User: How can a small binder grip a helix whose greasy side chains lie among lysines and glutamates? It has to cover the hydrophobic strip while accommodating the charges along its edges. The target is an archaeal OB domain-containing protein.

Target sequence: MNSYSPQYRPSAKPRRISEIKTADEQIQVVGLIVDKRESSIVLDDGSGRINVLFEDPGLVKDVDVGSKVRVFGTPLNIEDTHEIHAEIIQKLDKLDLDLYKKVIHEVRKFEKELQQ

Starting minibinder: MSINEMLRLMLKILRKMKKKYRKFRKKYKEPQEEPEEEGDSSSSEEKEEEEEEVEEALRKIRRIIRMYLQVFKYLWQQLLRLEIIVLIKKKKNQ

Predicted complex (target, then binder):
């Protein structure tokens, strides 16, 4: 039993960039990186463009201009424009269902083998 | 690392663990190719004790591998949910 249930915090609300509101606490935005700088990226989701700020450069080590990403973070009000302070930047690729099924199948097979 | 890359890594690790486990298991369960006329009676009593120790070792190895498989399945299910965030955010809780 865990000391706490970790699922009580509200999930990040999915938003298009044009829908982001100052009152939002945690949001997730999906878009393409159209510019990459040392401490920020610019994300474009077709509804708008937004600066995404981060303190940890490791968040973008695996992504470049043209990458599709999901950004989790908090909207900020700076100079009357919305920016996002990112906590997580996740590179998106489509889940390979055949690979996923293969992994699950092999795990289940091995579990049965271990019981014998 | 993307989810597909992680799946490929998990598959590689799983295959290596299976290979090692099967080699180890085969070494103990498959009788040696015996010359037919060399029934070896000198190992019968020590053989029983060694087989028990081997079986205990196999049970420990199975338990360890099962624990790794449980961790893999848990991490994988978290990756599929929006909790991929948690794994990428390795140190943000500090």
């Amino acid at each position: 039993m865990n000391s706490y249930s970790p699922q009580y915090r509200p999930s990040a609300k999915p938003r298009r960039i044009s829908e982001i509101k100052t009152a939002d606490e945690q949001i997730q935005v999906v878009g393409l990186i159209v510019d990459k700088r040392e401490s920020s990226i610019v994300l474009d989701d077709g509804s708008g463009r937004i600066n995404v700020l981060f303190e940890d450069p490791g968040l973008v080590k695996d992504v470049d201009v043209g990458s599709k990403v999901r950004v989790f973070g908090t909207p900020l009000n700076i100079e009357d424009t919305h920016e996002i302070h990112a906590e997580i930047i996740q590179k998106l690729d489509k889940l390979d269902l055949d690979l996923y099924k293969k992994v699950i199948h092999e795990v289940r097979k091995f579990e049965k083998e271990l019981q014998q | 690392m993307s989810i597909n890359e992680m799946l490929r890594l998990m598959l590689k690790i799983l295959r290596k663990m299976k290979k090692k486990y099967r080699k180890f298991r085969k070494k103990y369960k498959e009788p040696q190719e015996e010359p037919e006329e060399e029934g070896d009676s000198s190992s019968s009593e020590e053989k029983e004790e060694e087989e028990e120790e081997v079986e205990e070792a196999l049970r420990k190895i199975r338990r360890i591998i099962r624990m790794y498989l449980q961790v893999f399945k848990y991490l994988w299910q978290q990756l599929l949910r929006l909790e991929i965030i948690v794994l990428i955010k390795k140190k943000k809780n500090q």

Advisor: The binder lays two helices against the target's C-terminal helix, from Leu99 to Leu114, and reaches the loop just before it. All structures and outcomes here are computed, and none has been checked by experiment. Each mutant is compared with the incumbent, the best design so far, and replacements always refer to the binder.

User: What does R8E+K91E do? Arg8 rests against the target's Leu99, while the binder's Lys91 has no steady partner.

Advisor: It scores below the incumbent. Glu8 still meets Leu99 and Glu91 finds no partner, though the binder settles differently. These contacts don't explain the drop.

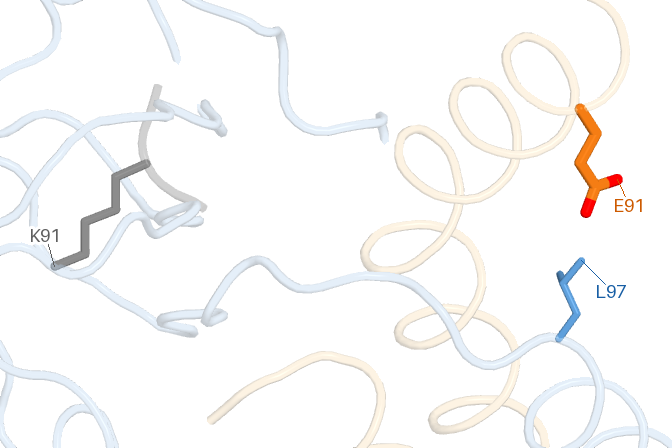
K91E near the target's Leu97, with the old side chain gray, the new one orange and target residues blue. In every panel, a dashed line is a polar contact in that particular model; the text goes by what most predictions agree on, which may be fewer bonds.

User: And S2D+I3L+R8F? Ser2 hydrogen-bonds to the target's Asp93, Ile3 touches its Leu95, and Arg8 its Leu99.

Advisor: Predicted binding is weaker, and no reliable complex emerges. An aspartate facing Asp93 could trade a hydrogen bond for repulsion, but the other replacements may contribute.

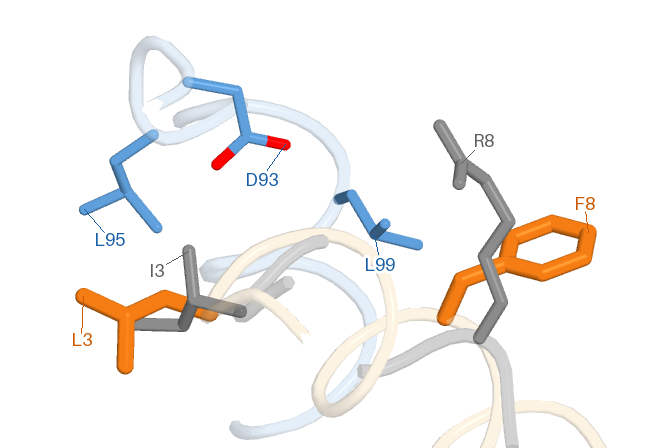
I3L and R8F with the target's Asp93, Leu95 and Leu99.

User: What about L11F+L69F+I84L? Leu11 lies against the target's Lys102, Val103 and Glu106, and Leu69 against its Phe110 and Glu111. Ile84 has no lasting contact.

Advisor: Predicted affinity falls, leaving the binder's placement uncertain. The aromatic rings may be too bulky for spaces that leucines fill between the helices.

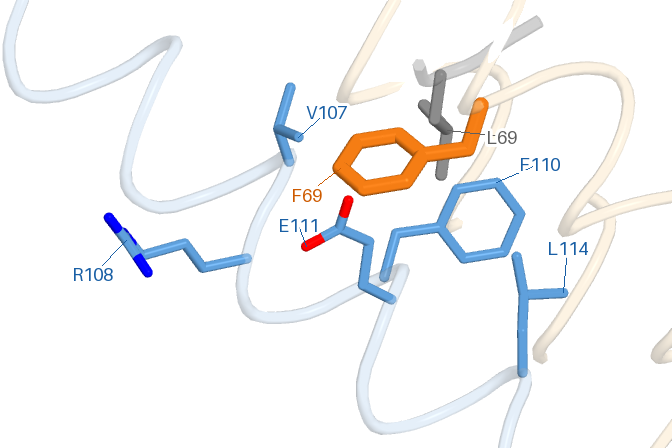
L69F among the target's Val107, Phe110, Glu111 and Leu114.

User: In L7I+K18L, Leu7 starts against the target's Leu99, Tyr100 and Val103. Lys18 forms a salt bridge with its Glu106 and leans on Phe110. How does that fare?

Advisor: This mutant scores below the incumbent. The binder moves, Ile7 keeps only Leu99, and Leu18 keeps Phe110 but cannot pair with Glu106, which the binder's Arg15 takes over. Thinner hydrophobic coverage or the missing polar group at 18 could be responsible.

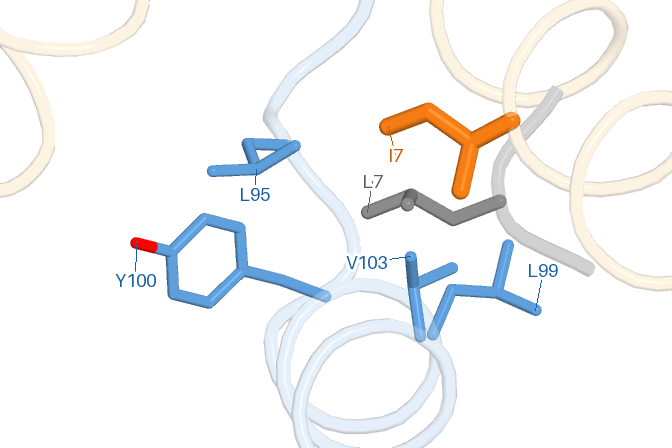
L7I with the target's Leu95, Leu99, Tyr100 and Val103.

User: Suppose K18H+I84A+I85E, changing that same bridging lysine and two isoleucines without steady target contacts?

Advisor: The score is about level, so the starting design stays. His18 hydrogen-bonds to the target's Glu106 and Glu113 and nestles against Lys109 and Phe110. Ala84 meets the target's Phe72, and Glu85 grazes its Ser11. Histidine's hydrogen bonds plausibly compensate for the lost salt bridge.

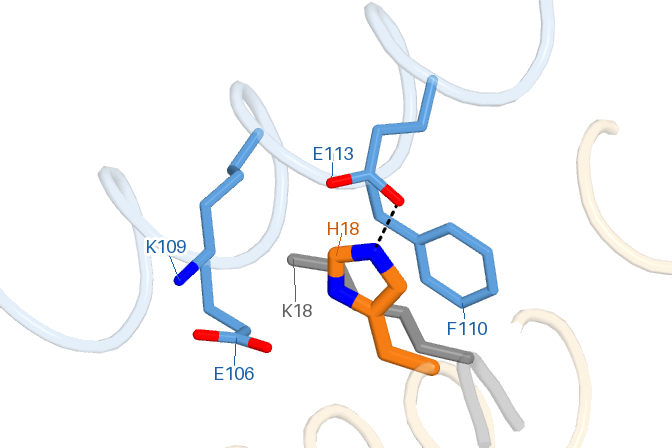
K18H with the target's Glu106, Lys109, Phe110 and Glu113.

User: What of Y21L+R66D? Tyr21 covers the target's Phe110, Glu113 and Leu114, while Arg66 touches Leu114 and hydrogen-bonds to its backbone.

Advisor: Predicted affinity hardly changes. The binder repositions, Leu21 only brushes Phe110 and Glu113, and Asp66 has no stable contact. Why these losses cost so little is unclear.

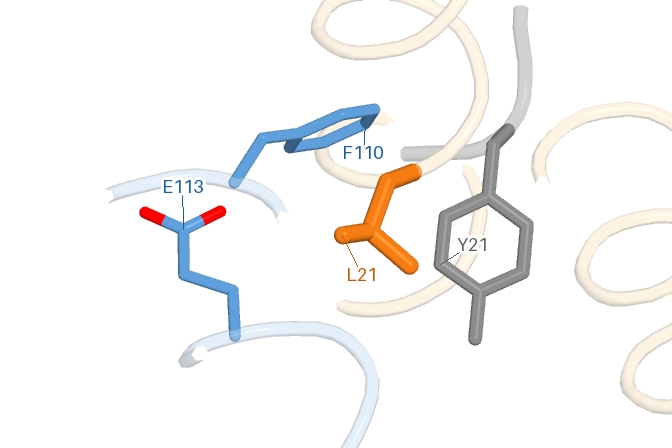
Y21L beside the target's Phe110 and Glu113.

User: How about N4K+I65N? Asn4 hydrogen-bonds to the backbone of the target's Lys94 and Asp96, and Ile65 sits against its Phe110 and Leu114.

Advisor: Predicted binding weakens, with no dependable arrangement of the chains. Lysine probably cannot reproduce the short amide's backbone bonds, though position 65 also loses hydrophobic surface.

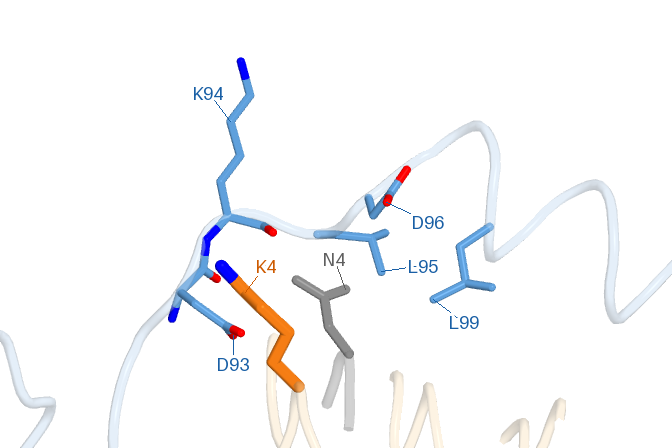
N4K by the target's loop from Asp93 to Asp96.

User: Then L7A+R25Y+I88Q? Leu7 contacts the target's Leu99, Tyr100 and Val103, Arg25 pairs with its Glu113, and Ile88 has no regular partner.

Advisor: It scores below the incumbent, and the model cannot place it with confidence. Alanine would leave much of that hydrophobic patch uncovered, and tyrosine cannot form the salt bridge. Either could matter.

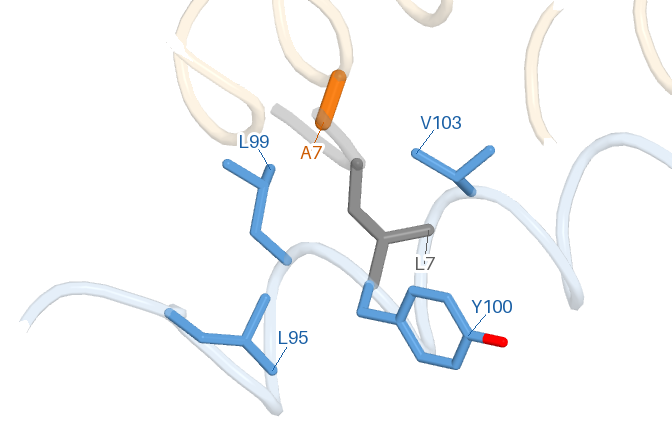
L7A facing the target's Leu95, Leu99, Tyr100 and Val103.

User: And N4K+K73Q? Asn4 holds the target's loop backbone, while Lys73 lies along its Val107 and forms a salt bridge with Glu111.

Advisor: Predicted affinity falls steeply, again without a trustworthy complex. N4K is common to two such mutants, which suggests the backbone bonds matter. Removing the charge opposite Glu111 may deepen the loss.

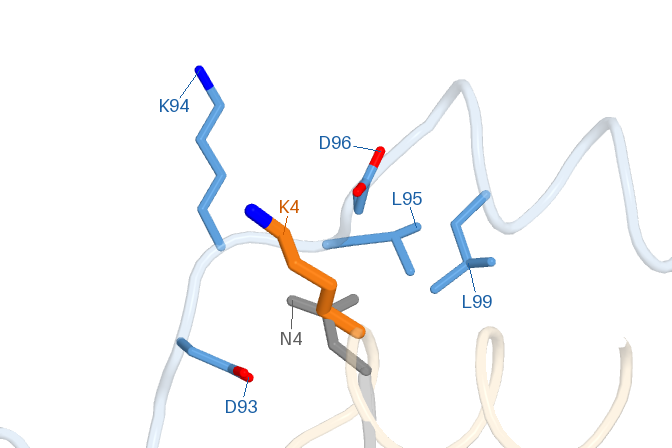
N4K with the target's Asp93, Lys94, Leu95 and Asp96.

User: What happens with Y21F+I85L+K89S? Only Tyr21 has steady contacts, with the target's Phe110, Glu113 and Leu114.

Advisor: The mutant roughly ties the incumbent and isn't kept. In an altered pose, Phe21 retains Phe110 and Leu114, while Leu85 and Ser89 remain unengaged. The tyrosine hydroxyl appears dispensable.

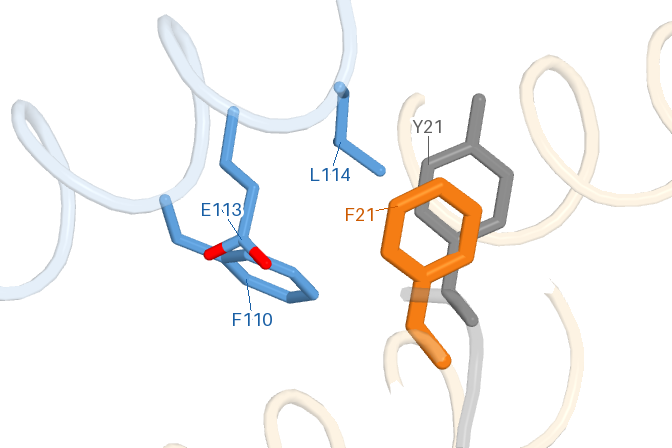
Y21F with the target's Phe110, Glu113 and Leu114.

User: How does L7W+W76V do? Leu7 touches the target's Leu99, Tyr100 and Val103, and Trp76 meets that same Tyr100 from the binder's other helix.

Advisor: Predicted binding is stronger, and this becomes the incumbent. Trp7 keeps the leucine's partners and adds Leu95, while Val76 only skims Tyr100, Val103 and Ile104. The binder resettles, bringing its Phe72 against the target's Val103 and Val107. Shrinking position 76 may make room for the broad ring at 7, but neither replacement is tested alone.

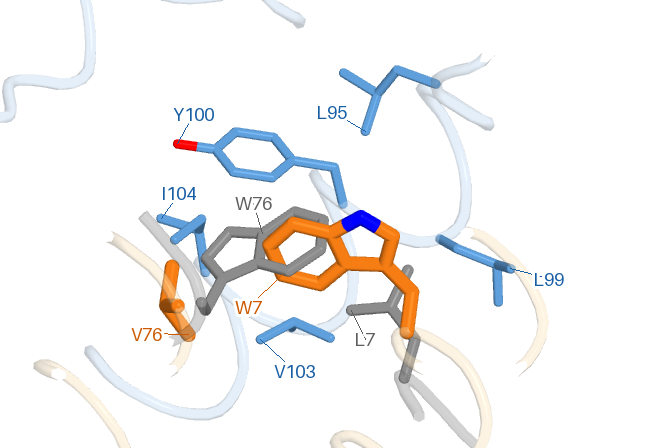
L7W and W76V around the target's Leu95, Leu99, Tyr100, Val103 and Ile104.

User: From there, what about L14I+R22K? Leu14 now touches the target's Glu106 and Val107, and Arg22 has a salt bridge to its Glu113.

Advisor: Predicted affinity rises, so both replacements carry forward. Ile14 has the same partners, and Lys22 lies against Glu113 without the salt bridge. A subtly better fit is possible, but the contacts offer no clear reason.

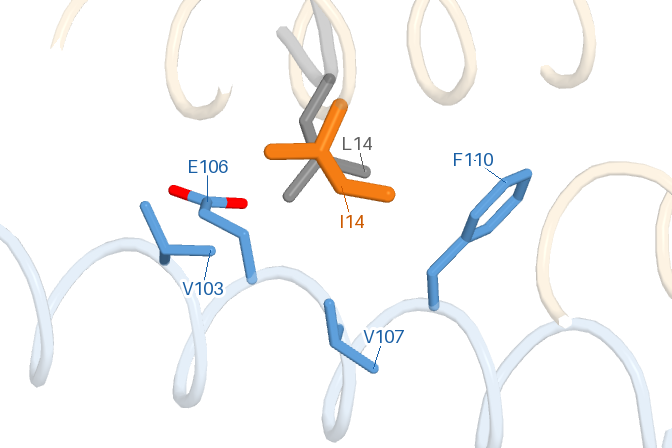
L14I with the target's Val103, Glu106, Val107 and Phe110.

User: And K18H+Y21F+I65N? Lys18 bridges to the target's Glu106 and touches Phe110, but sits near the like-charged Lys109. Tyr21 and Ile65 both meet its Phe110 and Leu114, and Tyr21 also reaches Glu113.

Advisor: This scores above the incumbent and replaces it. His18 hydrogen-bonds to Glu106 and Glu113 and rests against Lys109 and Phe110, while Phe21 and Asn65 keep their predecessors' partners. A largely neutral histidine may suit these mixed charges by engaging the acids without repelling the lysine. Still, each replacement appeared earlier in a mutant that gained nothing, so the combination or the new background probably matters.

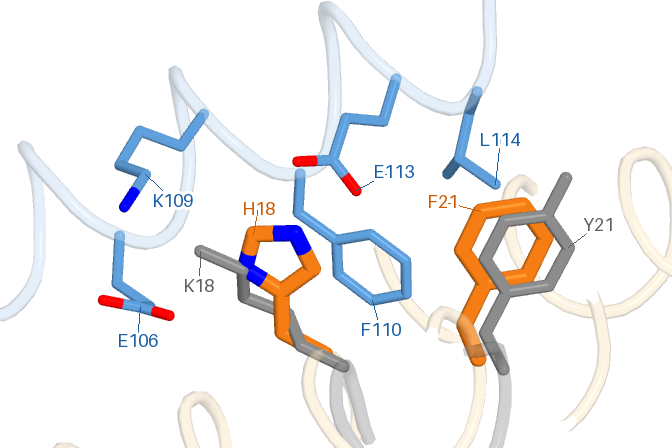
K18H and Y21F with the target's Glu106, Lys109, Phe110, Glu113 and Leu114.

User: What does R59A+L87E do? Arg59 has no steady contact, and Leu87 leans on the target's Asp93.

Advisor: Predicted binding is essentially unchanged, and the incumbent stands. Ala59 stays unengaged, and Glu87 puts a negative charge near Asp93. Water may screen that repulsion at the edge of the interface.

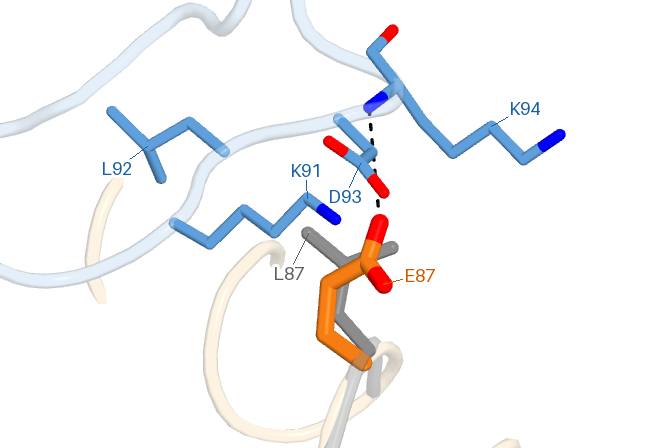
L87E by the target's Lys91, Leu92, Asp93 and Lys94.

User: How about M17R+V54L? Met17 touches the target's Phe110, whereas Val54 has no lasting partner.

Advisor: The two designs score about alike, so nothing is carried forward. Arg17 still lies against Phe110, and Leu54 finds no partner. Arginine's long aliphatic stem can probably stand in for methionine.

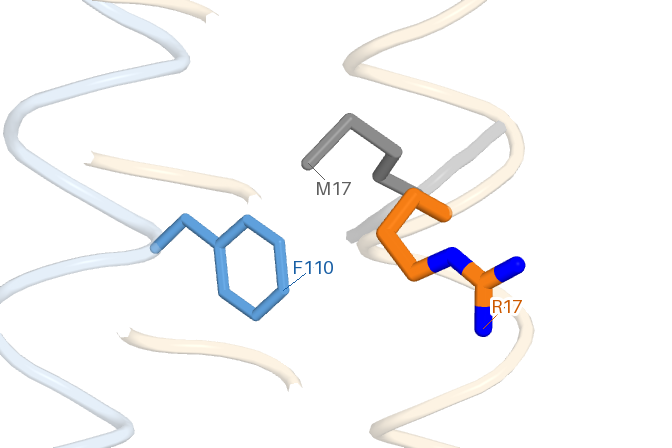
M17R beside the target's Phe110.

User: What about R8E+K29Y+K91E? Arg8 contacts the target's Leu99, Lys29 has no steady partner, and the binder's Lys91 grazes the target's Asp62.

Advisor: It scores far below the incumbent. Glu8 keeps Leu99, Tyr29 makes no stable contact, and Glu91 loses Asp62. The binder's Glu83 also leaves the target's Lys94. Reversing charge near an aspartate may hurt, but these small contact changes hardly explain so large a fall.

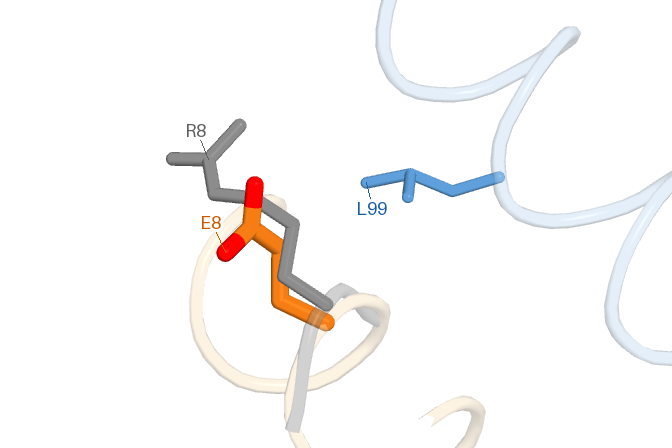
R8E next to the target's Leu99.

User: And R8E+L87E, with Arg8 on the target's Leu99 and Leu87 on its Asp93?

Advisor: Predicted affinity holds about steady, leaving the incumbent in place. Glu8 retains Leu99, and Glu87 again sits near Asp93. R8E therefore seems tolerable, which points toward K91E in the two lower-scoring mutants that share both, without isolating it.

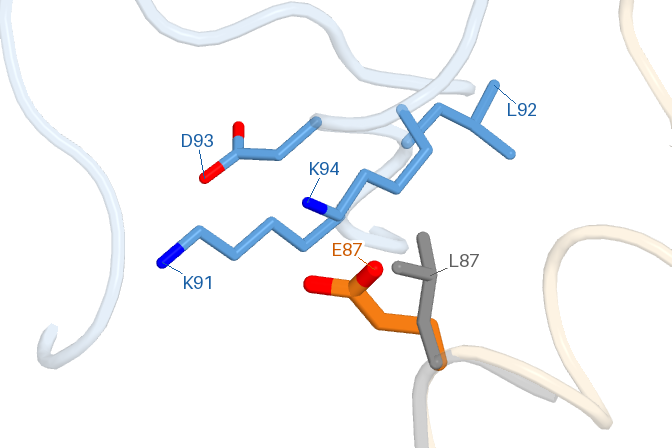
L87E with the target's Lys91 through Lys94.

User: What comes of F21T+K91R? Phe21 covers the target's Phe110, Glu113 and Leu114, and the binder's Lys91 lightly touches the target's Asp62.

Advisor: Predicted binding is weaker, so the incumbent remains. Thr21 reaches only Phe110, while Arg91 brushes the target's Asp62 and Lys91. Leucine was tolerated at 21 despite sparse contacts, so threonine's polarity and poorer helix propensity may matter more than the missing ring. K91R could also contribute.

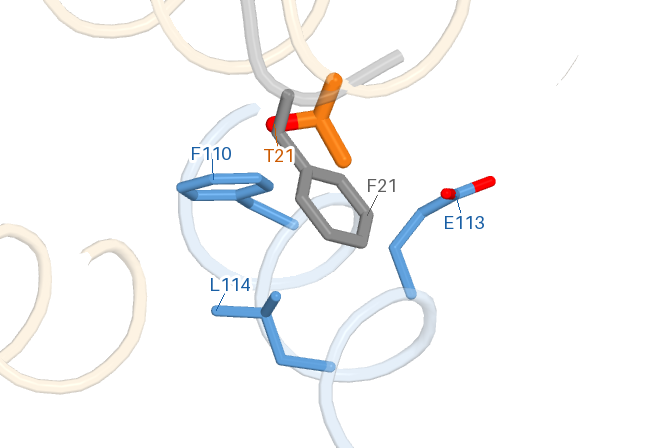
F21T with the target's Phe110, Glu113 and Leu114.

User: Which design is best overall?

Advisor: The one carrying L7W+L14I+K18H+Y21F+R22K+I65N+W76V. It scores far above the start, and its predicted interface is confident.

Final sequence: MSINEMWRLMLKIIRKMHKKFKKFRKKYKEPQEEPEEEGDSSSSEEKEEEEEEVEEALRKIRRINRMYLQVFKYLVQQLLRLEIIVLIKKKKNQ

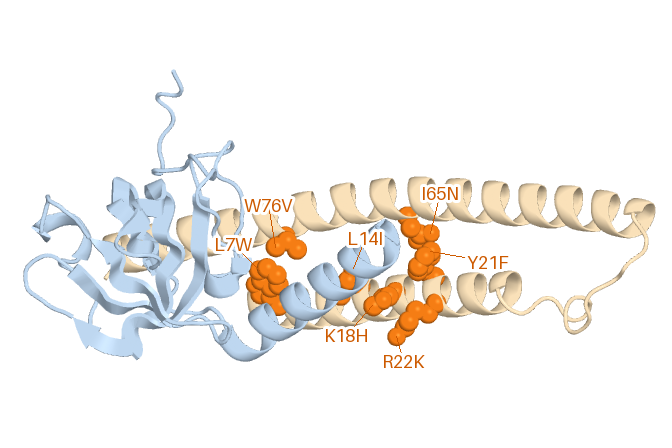
The whole final complex, with the target pale blue, the binder pale orange and side chains that differ from the start as orange spheres.

User: So what does this target want from a binder?

Advisor: The predictions favor continuous hydrophobic cover from the target's Leu95 to Leu114. On the binder, that means tryptophan at 7, paired with a small residue at 76, over the target's Leu95, Leu99 and Tyr100. Aliphatic side chains at 11, 14 and 69, along with the binder's Phe72, cover the target's Val103, Val107 and Phe110. A sizeable hydrophobic residue at 21 sits by Phe110 and Leu114.

Along the edges, they favor asparagine at 4 for the target's loop backbone, histidine at 18 between its Glu106 and Glu113, and lysine at 73 opposite its Glu111. Binder positions 17, 66 and 87 seem more forgiving.

Since every mutant combines replacements, the cautions are inferences. The predictions argue against lysine at 4, alanine or isoleucine at 7, phenylalanines at 11 and 69 together, threonine at 21, and glutamate at 91.